The target was a eukaryotic UBC core domain-containing protein.

Target sequence: MSRRRKKNISKAVEPRNFRLLRELDEGQKNSNTSEVSYGLEDPEDTYLSSWIGTIIGPQSTVHYGRIYSIKLYCDDDYPKKAPIVRFKTKINMDCVNNDGTINITKFPLLGPNSWDHTTTLETILIHIRNKMQESQNKNLRQPNEGEEYN

Starting nanobody, numbered sequentially along the chain: EVQLVESGGGLVQPGGSLRLSCAASRFTIRSYEMYWVRQAPGKGLEWVSEISPRTGEKKYPDSVKGRFTISRDNAKNTLYLQMNSLRPEDTAVYYCAAIKLVIVNGRPKLVVYRGQGTLVTVSS

Here is the predicted structure of the unmutated complex.
């Protein structure tokens, strides 16, 4: 009896344009008291590729009271592939490199072996915010508030 | 005025079949990504099928693959969804939608049309 029966196979992937239109609509509906929010970087950019996410720094961390802007880029292969995520506002945390990019070893949600095409832009932002609360990050010395990467 | 009008919904028993139609007016469906989407009571919109404008490639989520078939008749400007082996969980309002990226005054703009929907109820 073989136990190496492959479980395969990716489930069908939601078409990119429909998915991003649905996410845009959901982001607008949920913008009012959420600790994360997101929308298009340019409202006139209807290719839906360039997004800005906003995270409010959680209580009981050095991030509290700060607002972080994060760029998310969805290419033609989204959501089959993860978006490219980069901090615009400077932050010191273990999963963010010195240029604002994400270290996928420390944040595997965005890595090719862990990315799930059902993951949304909102989910990514929520997980990043949760990382701010982890013990290794919550008390790290931070850059000046509002400083941005180049 | 651009319109998408769905028809063909109704009450059907589990295991039955229905064919939905979506007649388009004042735009040509051939150049659009054409979709069937559905909304079950109390749930969000779910993609059900897509047909590509250039290649005619058809895509389906796993929940309906093998049971549902999207097609279009460009001469009649009409989109179809053949639904076979229907299940109670297929009960929803079904919408036809069209999506196309166009350039207006040098700027990209997404044109989106959606109809009013047709109710499909699968119940014994």
């Amino acid at each position: 009896m073989s136990r190496r029966r492959k479980k395969n196979i990716s489930k069908a992937v939601e078409p990119r344009n429909f998915r991003l239109l649905r996410e845009l609509d959901e982001g607008q509906k949920n913008s009012n008291t959420s600790e994360v929010s997101y929308g298009l970087e340019d409202p006139e950019d209807t290719y839906l590729s360039s997004w800005i996410g906003t995270i409010i720094g959680p209580q009981s961390t050095v991030h509290y009271g700060r607002i972080y802007s994060i760029k998310l880029y969805c290419d033609d292969d989204y959501p089959k592939k993860a978006p490219i995520v980069r901090f615009k506002t400077k932050i010191n945390m273990d999963c963010v490199n010195n240029d604002g990019t994400i270290n996928i070893t420390k944040f595997p949600l965005l890595g090719p072996n862990s990315w799930d095409h059902t993951t949304t832009l909102e989910t990514i932002l929520i997980h990043i915010r949760n990382k701010m609360q982890e013990s290794q990050n919550k008390n790290l010395r931070q850059p000046n508030e509002g400083e941005e990467y180049n | 005025e651009v319109q998408l009008v769905e028809s063909g919904g109704g009450l059907v028993q589990p295991g039955g079949s229905l064919r939905l139609s979506c007649a388009a007016s004042r735009f040509t469906i051939r150049s659009y990504e054409m979709y069937w989407v559905r909304q079950a009571p109390g749930k969000g919109l779910e993609w059900v099928s897509e047909i590509s404008p250039r290649t005619g490639e058809k895509k389906y989520p796993d929940s309906v693959k093998g049971r549902f078939t999207i097609s279009r008749d460009n001469a009649k400007n009409t989109l179809y969804l053949q639904m076979n082996s229907l299940r109670p969980e297929d009960t929803a309002v079904y919408y036809c939608a069209a999506i196309k990226l166009v350039i207006v005054n040098g700027r990209p703009k997404l044109v989106v049309y959606r109809g009013q929907g047709t109710l499909v109820t699968v119940s014994s």

All structures and outcomes here were computed predictions, and none was measured in a laboratory.

The first mutant changed binder lysine 109, in CDR3, to glycine, with no net effect on predicted binding. Lysine had grazed target Thr46, and glycine grazed Thr46 and Tyr47. Neighbouring binder Leu110 gained a hydrogen bond between its backbone and that of Thr46 but lost contact with target Leu48, possibly an even trade. The starting design remained the parent sequence.

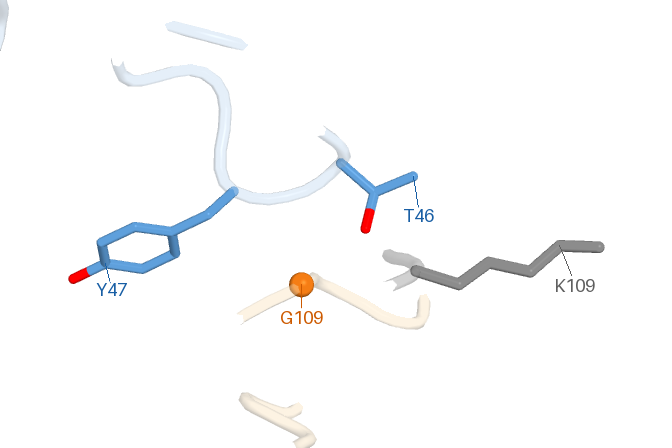
Lysine 109 to glycine beside target Thr46 and Tyr47, with the old side chain gray, the new residue orange and the target's residues blue. Only one of the repeated predictions is pictured each time, with dashes for its possible hydrogen bonds; some don't hold up in repeat predictions, and the text doesn't count them.

The mutant with leucine 101 to glutamate, in CDR3, was predicted to bind more tightly than the parent sequence. Leucine had rested against target Tyr47. Glutamate kept that contact and added a hydrogen bond to target Asn17, whose amide is a natural partner for a carboxylate. The new bond probably explained the gain, and the substitution was carried forward.

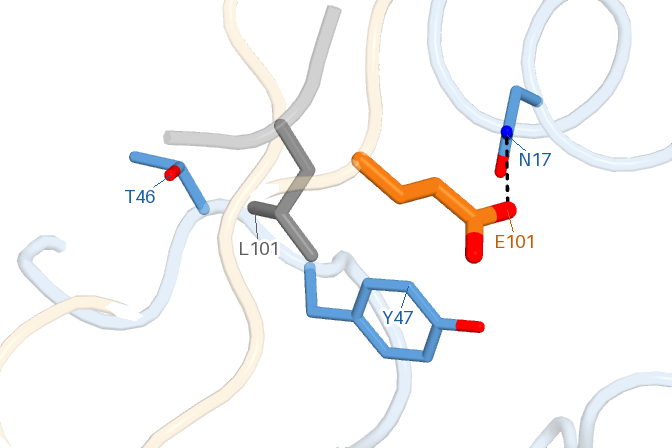
Leucine 101 to glutamate, with target Asn17, Thr46 and Tyr47.

With glutamate 101 to aspartate and proline 108 to tryptophan, both in CDR3, predicted affinity decreased. Aspartate still bonded to target Asn17, and both positions still met target Tyr47, but binder Ile99 lost contact with target Leu21. Either the shorter acid or the bulky indole might have shifted the loop. Neither was kept.

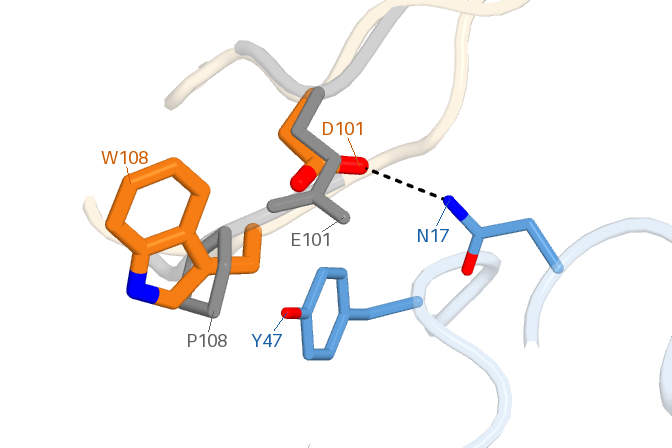
Glutamate 101 to aspartate and proline 108 to tryptophan, with target Asn17 and Tyr47.

Lysine 109 to glycine was tried again, now alongside Glu101, and predicted binding was enhanced. Lysine had skimmed target Glu44, Thr46 and Tyr47, and glycine skimmed only Thr46 and Tyr47, so the contacts explained little. Glycine's backbone freedom may have become useful once Glu101 tethered the loop, a reminder that a substitution's effect can depend on its background. This mutant became the parent sequence.

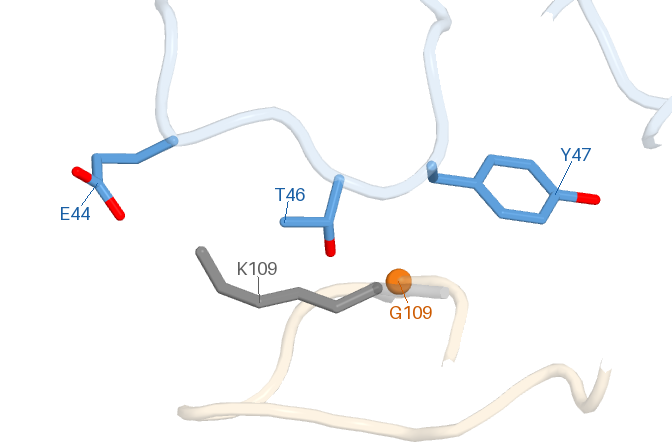
Lysine 109 to glycine, with target Glu44, Thr46 and Tyr47.

A mutant combining tyrosine 35 to phenylalanine in CDR1 with valine 112 to leucine in CDR3 was expected to bind less tightly than the parent sequence. Position 35 still lay against target Pro15 and Phe18, and position 112 against target Leu21, but binder Leu110 lost its packing against target Thr46. Both substitutions were conservative, and the cost could not be assigned to either alone. The pair was dropped.

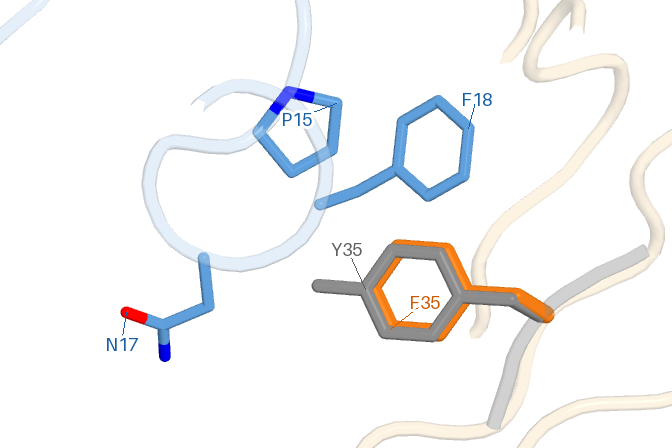
Tyrosine 35 to phenylalanine, with target Pro15, Asn17 and Phe18.

After valine 111 to isoleucine, modelled affinity held. Although its CDR3 neighbours both touched the target, position 111 made no lasting contact with either side chain, so the extra carbon apparently had nothing to engage. Valine stayed.

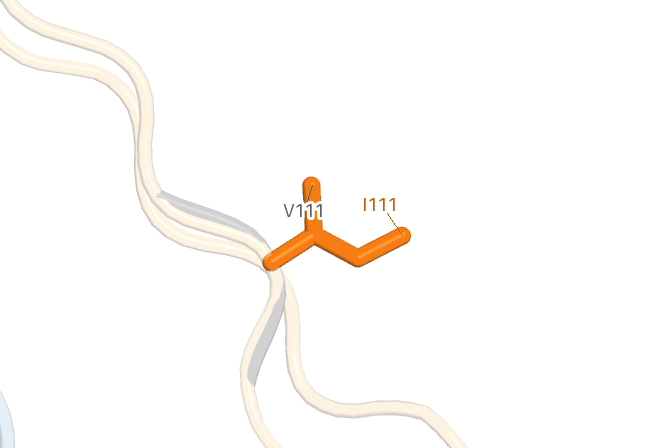
Valine 111 to isoleucine, with no target residue near enough to draw.

The binder was next changed by glutamate 101 to tyrosine, and predicted binding was severely impaired. The ring kept contact with target Tyr47 but gave up the hydrogen bond to target Asn17. Binder Trp47, Ile99 and Leu110 also parted from target Ala12, Leu21 and Leu48, respectively, while binder Leu45 picked up target Phe18. Such widespread changes suggested that the larger residue had altered how the nanobody sat. Glutamate was retained.

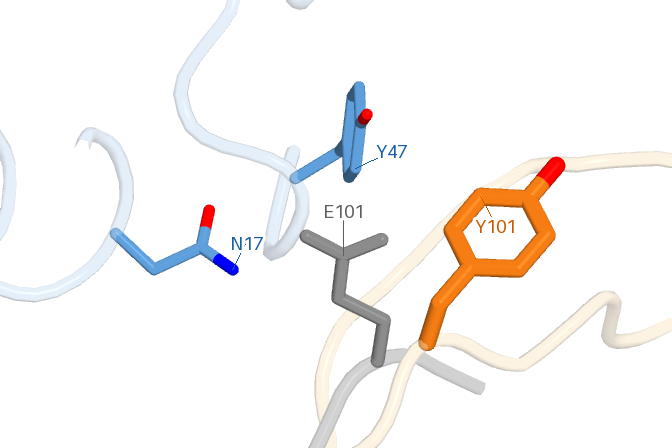
Glutamate 101 to tyrosine, with target Asn17 and Tyr47.

The mutant with isoleucine 99 to phenylalanine, in CDR3, was predicted to bind far less tightly than the parent sequence. Isoleucine had fitted against target Asn17 and Leu21. Phenylalanine additionally reached target Phe18, as did binder Leu45. However, binder Glu33 lost its hydrogen bond to Asn17, and binder Tyr35 and Trp47 lost contact with target Phe18 and Val13, respectively. The ring seemed to win its new contact by crowding out established ones, and it was discarded.

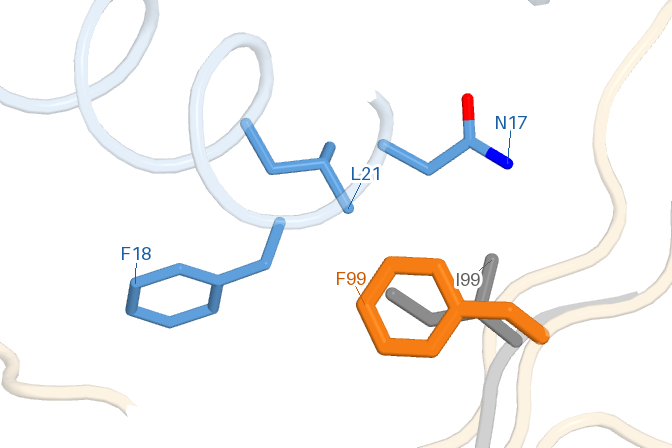
Isoleucine 99 to phenylalanine, with target Asn17, Phe18 and Leu21.

As a result of glutamate 33 to histidine in CDR1 and isoleucine 99 to glycine in CDR3, computed affinity fell sharply. In the parent sequence, Glu33 bonded to target Asn17 while Ile99 lay against Asn17 and Leu21. The mutant could not be placed reliably on the target, so its contacts were unknown. Changing a polar partner and removing hydrophobic support together plausibly undermined this patch. Neither substitution was adopted.

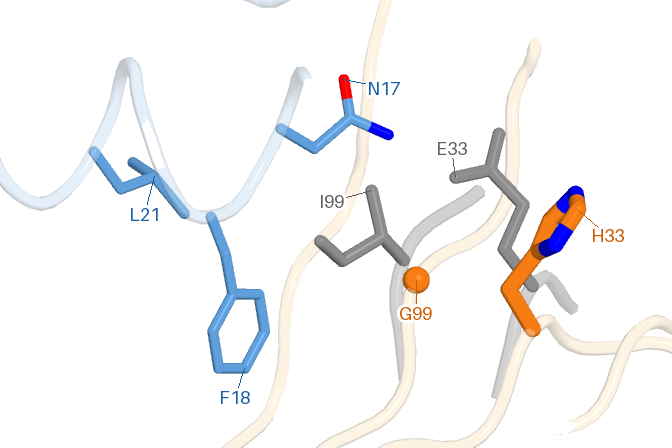
Isoleucine 99 to glycine and glutamate 33 to histidine, with target Asn17, Phe18 and Leu21.

Changing leucine 110 to isoleucine in CDR3 impaired predicted binding. Leucine had nestled among target Asn17, Thr46, Tyr47 and Leu48, with its backbone hydrogen-bonded to Thr46. Isoleucine gained target Leu21 but lost both packing and bonding with Thr46, and binder Glu33 lost its bond to Asn17. Since the two residues are isomers, branching nearer the backbone was the likely problem. Leucine stayed.

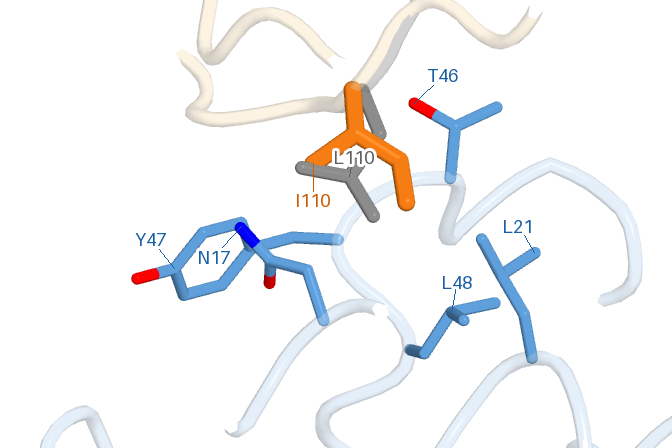
Leucine 110 to isoleucine, with target Asn17, Leu21, Thr46, Tyr47 and Leu48.

The glutamate 101 to glutamine mutant was expected to bind more weakly than the parent sequence. Glutamine still leaned on target Tyr47, but hydrogen-bonded to it in place of target Asn17, and binder Leu110 lost contact with target Leu48. A neutral amide of the same reach apparently could not stand in for the carboxylate, and it was not kept.

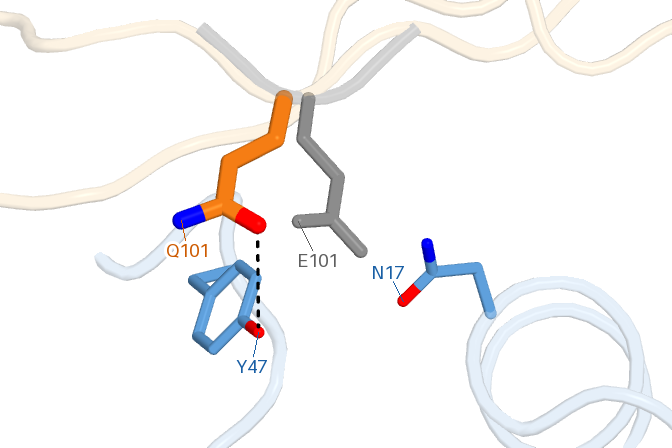
Glutamate 101 to glutamine, with target Asn17 and Tyr47.

With isoleucine 29 to valine in CDR1, predicted affinity was about the same. Neither residue engaged the target consistently, so trimming a carbon presumably left the interface alone. The parent sequence was unchanged.

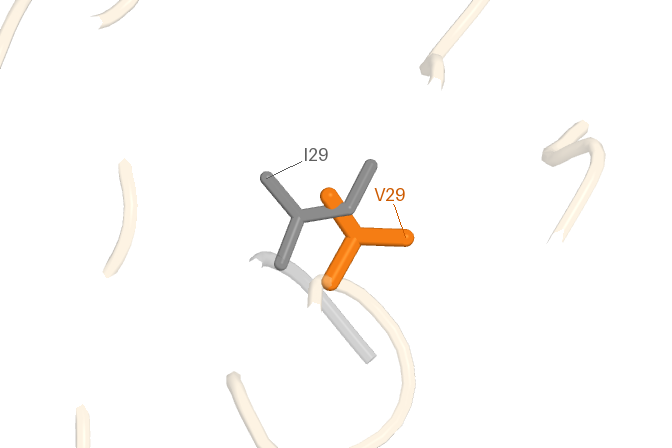
Isoleucine 29 to valine, with no target residue near enough to draw.

Substituting glycine 109 to arginine weakened modelled binding. Glycine had brushed target Thr46 and Tyr47, and arginine added only a glancing contact with target Glu44, with no salt bridge. Binder Glu101 gained a hydrogen bond to Tyr47, but the bond between the backbones of binder Leu110 and target Thr46 disappeared. A less flexible residue may have seated the loop less well, and glycine was retained.

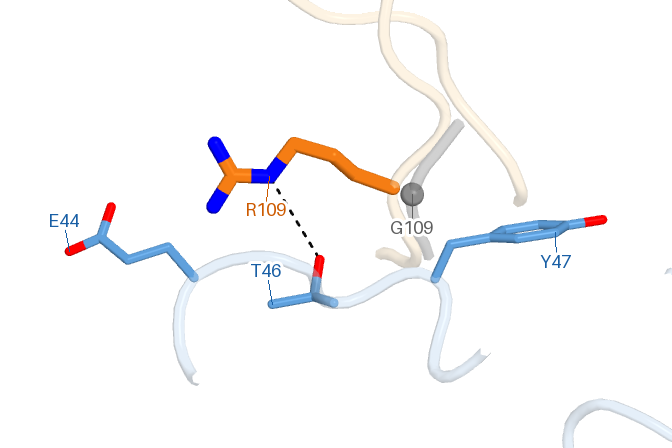
Glycine 109 to arginine, with target Glu44, Thr46 and Tyr47.

The mutant carrying arginine 30 to isoleucine and serine 31 to aspartate, both in CDR1, was predicted to bind more tightly than the parent sequence. Neither position had a persistent target contact before or after, so the contacts did not explain the gain. A more negative charge or an altered loop shape might have contributed, but neither substitution was tested alone. Both entered the parent sequence.

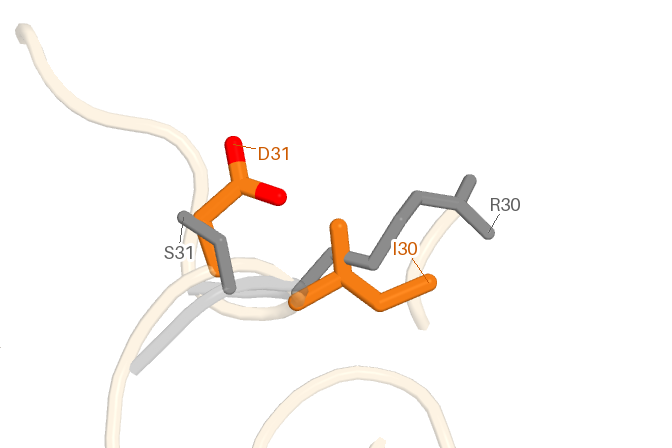
Arginine 30 to isoleucine and serine 31 to aspartate, with no target residue near enough to draw.

Following glycine 109 to asparagine, computed affinity decreased. Asparagine formed a hydrogen bond to target Thr46, where glycine had only lightly touched Thr46 and Tyr47. The added bond apparently did not make up for losing glycine's small size or flexibility, in keeping with the arginine result. Glycine again stayed.

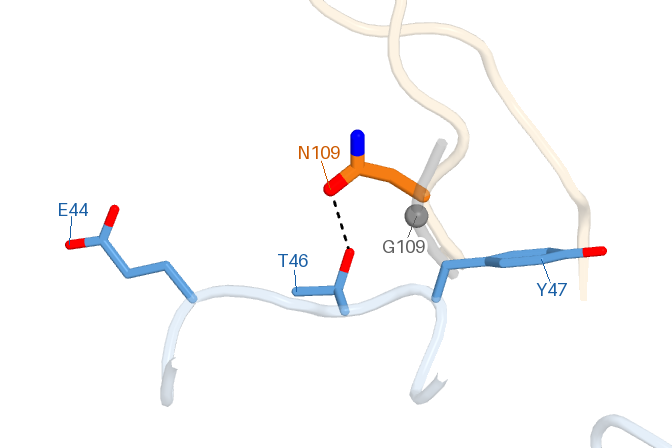
Glycine 109 to asparagine, with target Glu44, Thr46 and Tyr47.

CDR1 was changed by glutamate 33 to leucine and tyrosine 35 to arginine, and a large loss of predicted binding followed. Glu33 had bonded to target Asn17, and Tyr35 had covered target Pro15 and Phe18. No trustworthy placement emerged for the mutant. Leucine's side chain cannot hydrogen-bond, and arginine would bring charge to a nonpolar patch, so either could have been responsible. Both were dropped.

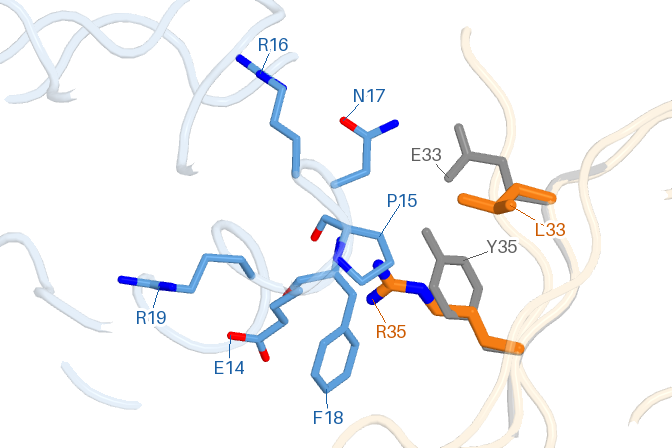
Tyrosine 35 to arginine and glutamate 33 to leucine, laid onto the earlier design's pose beside target Glu14 through Arg19.

The glutamate 101 to asparagine mutant was expected to bind less tightly than the parent sequence. Asparagine preserved the hydrogen bond to target Asn17 but no longer rested against target Tyr47, probably because it was too short to do both in this arrangement. The bond alone appeared insufficient, and glutamate was kept.

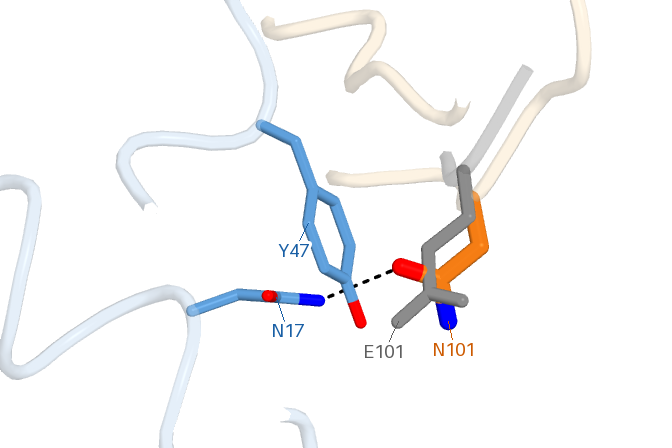
Glutamate 101 to asparagine, with target Asn17 and Tyr47.

The best design carried arginine 30 to isoleucine, serine 31 to aspartate, leucine 101 to glutamate and lysine 109 to glycine. It was predicted to bind far better than the starting nanobody, with a confidently modelled interface.

Final sequence: EVQLVESGGGLVQPGGSLRLSCAASRFTIIDYEMYWVRQAPGKGLEWVSEISPRTGEKKYPDSVKGRFTISRDNAKNTLYLQMNSLRPEDTAVYYCAAIKEVIVNGRPGLVVYRGQGTLVTVSS

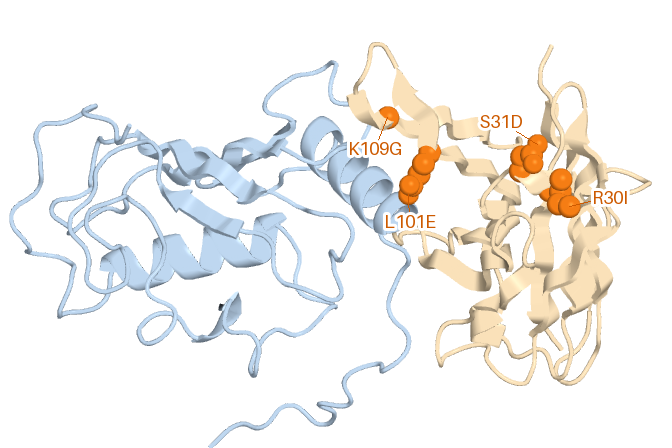
The whole final complex, with the target pale blue, the binder pale orange and the side chains that differ from the start as orange spheres.

Overall, the predictions favored a binder that offered hydrogen-bond partners to target Asn17 amid closely fitted nonpolar contacts. Binder Glu33 and Glu101 supplied those bonds. At 101, glutamate also reached target Tyr47 and outperformed leucine, glutamine, asparagine and especially tyrosine. Binder Ile99 and Val112 covered Leu21 on the target's helix, while binder Tyr35 and framework Val37, Trp47 and Glu50 together met target Phe18 and the loop from Ala12 to Pro15. Those framework positions were never varied.

Against the target loop from Thr46 to Leu48, the predictions favored binder Leu110, with its backbone bonded to Thr46, and glycine at 109 once Glu101 was present. Away from the interface, they favored Ile30 and Asp31 as a pair. They disfavored phenylalanine at 99, isoleucine at 110, and arginine or asparagine at 109, even though each added a contact. Every mutant that replaced binder Glu33, Tyr35, Pro108 or Val112 also fared worse, although these positions were only changed in pairs, leaving their individual importance unresolved.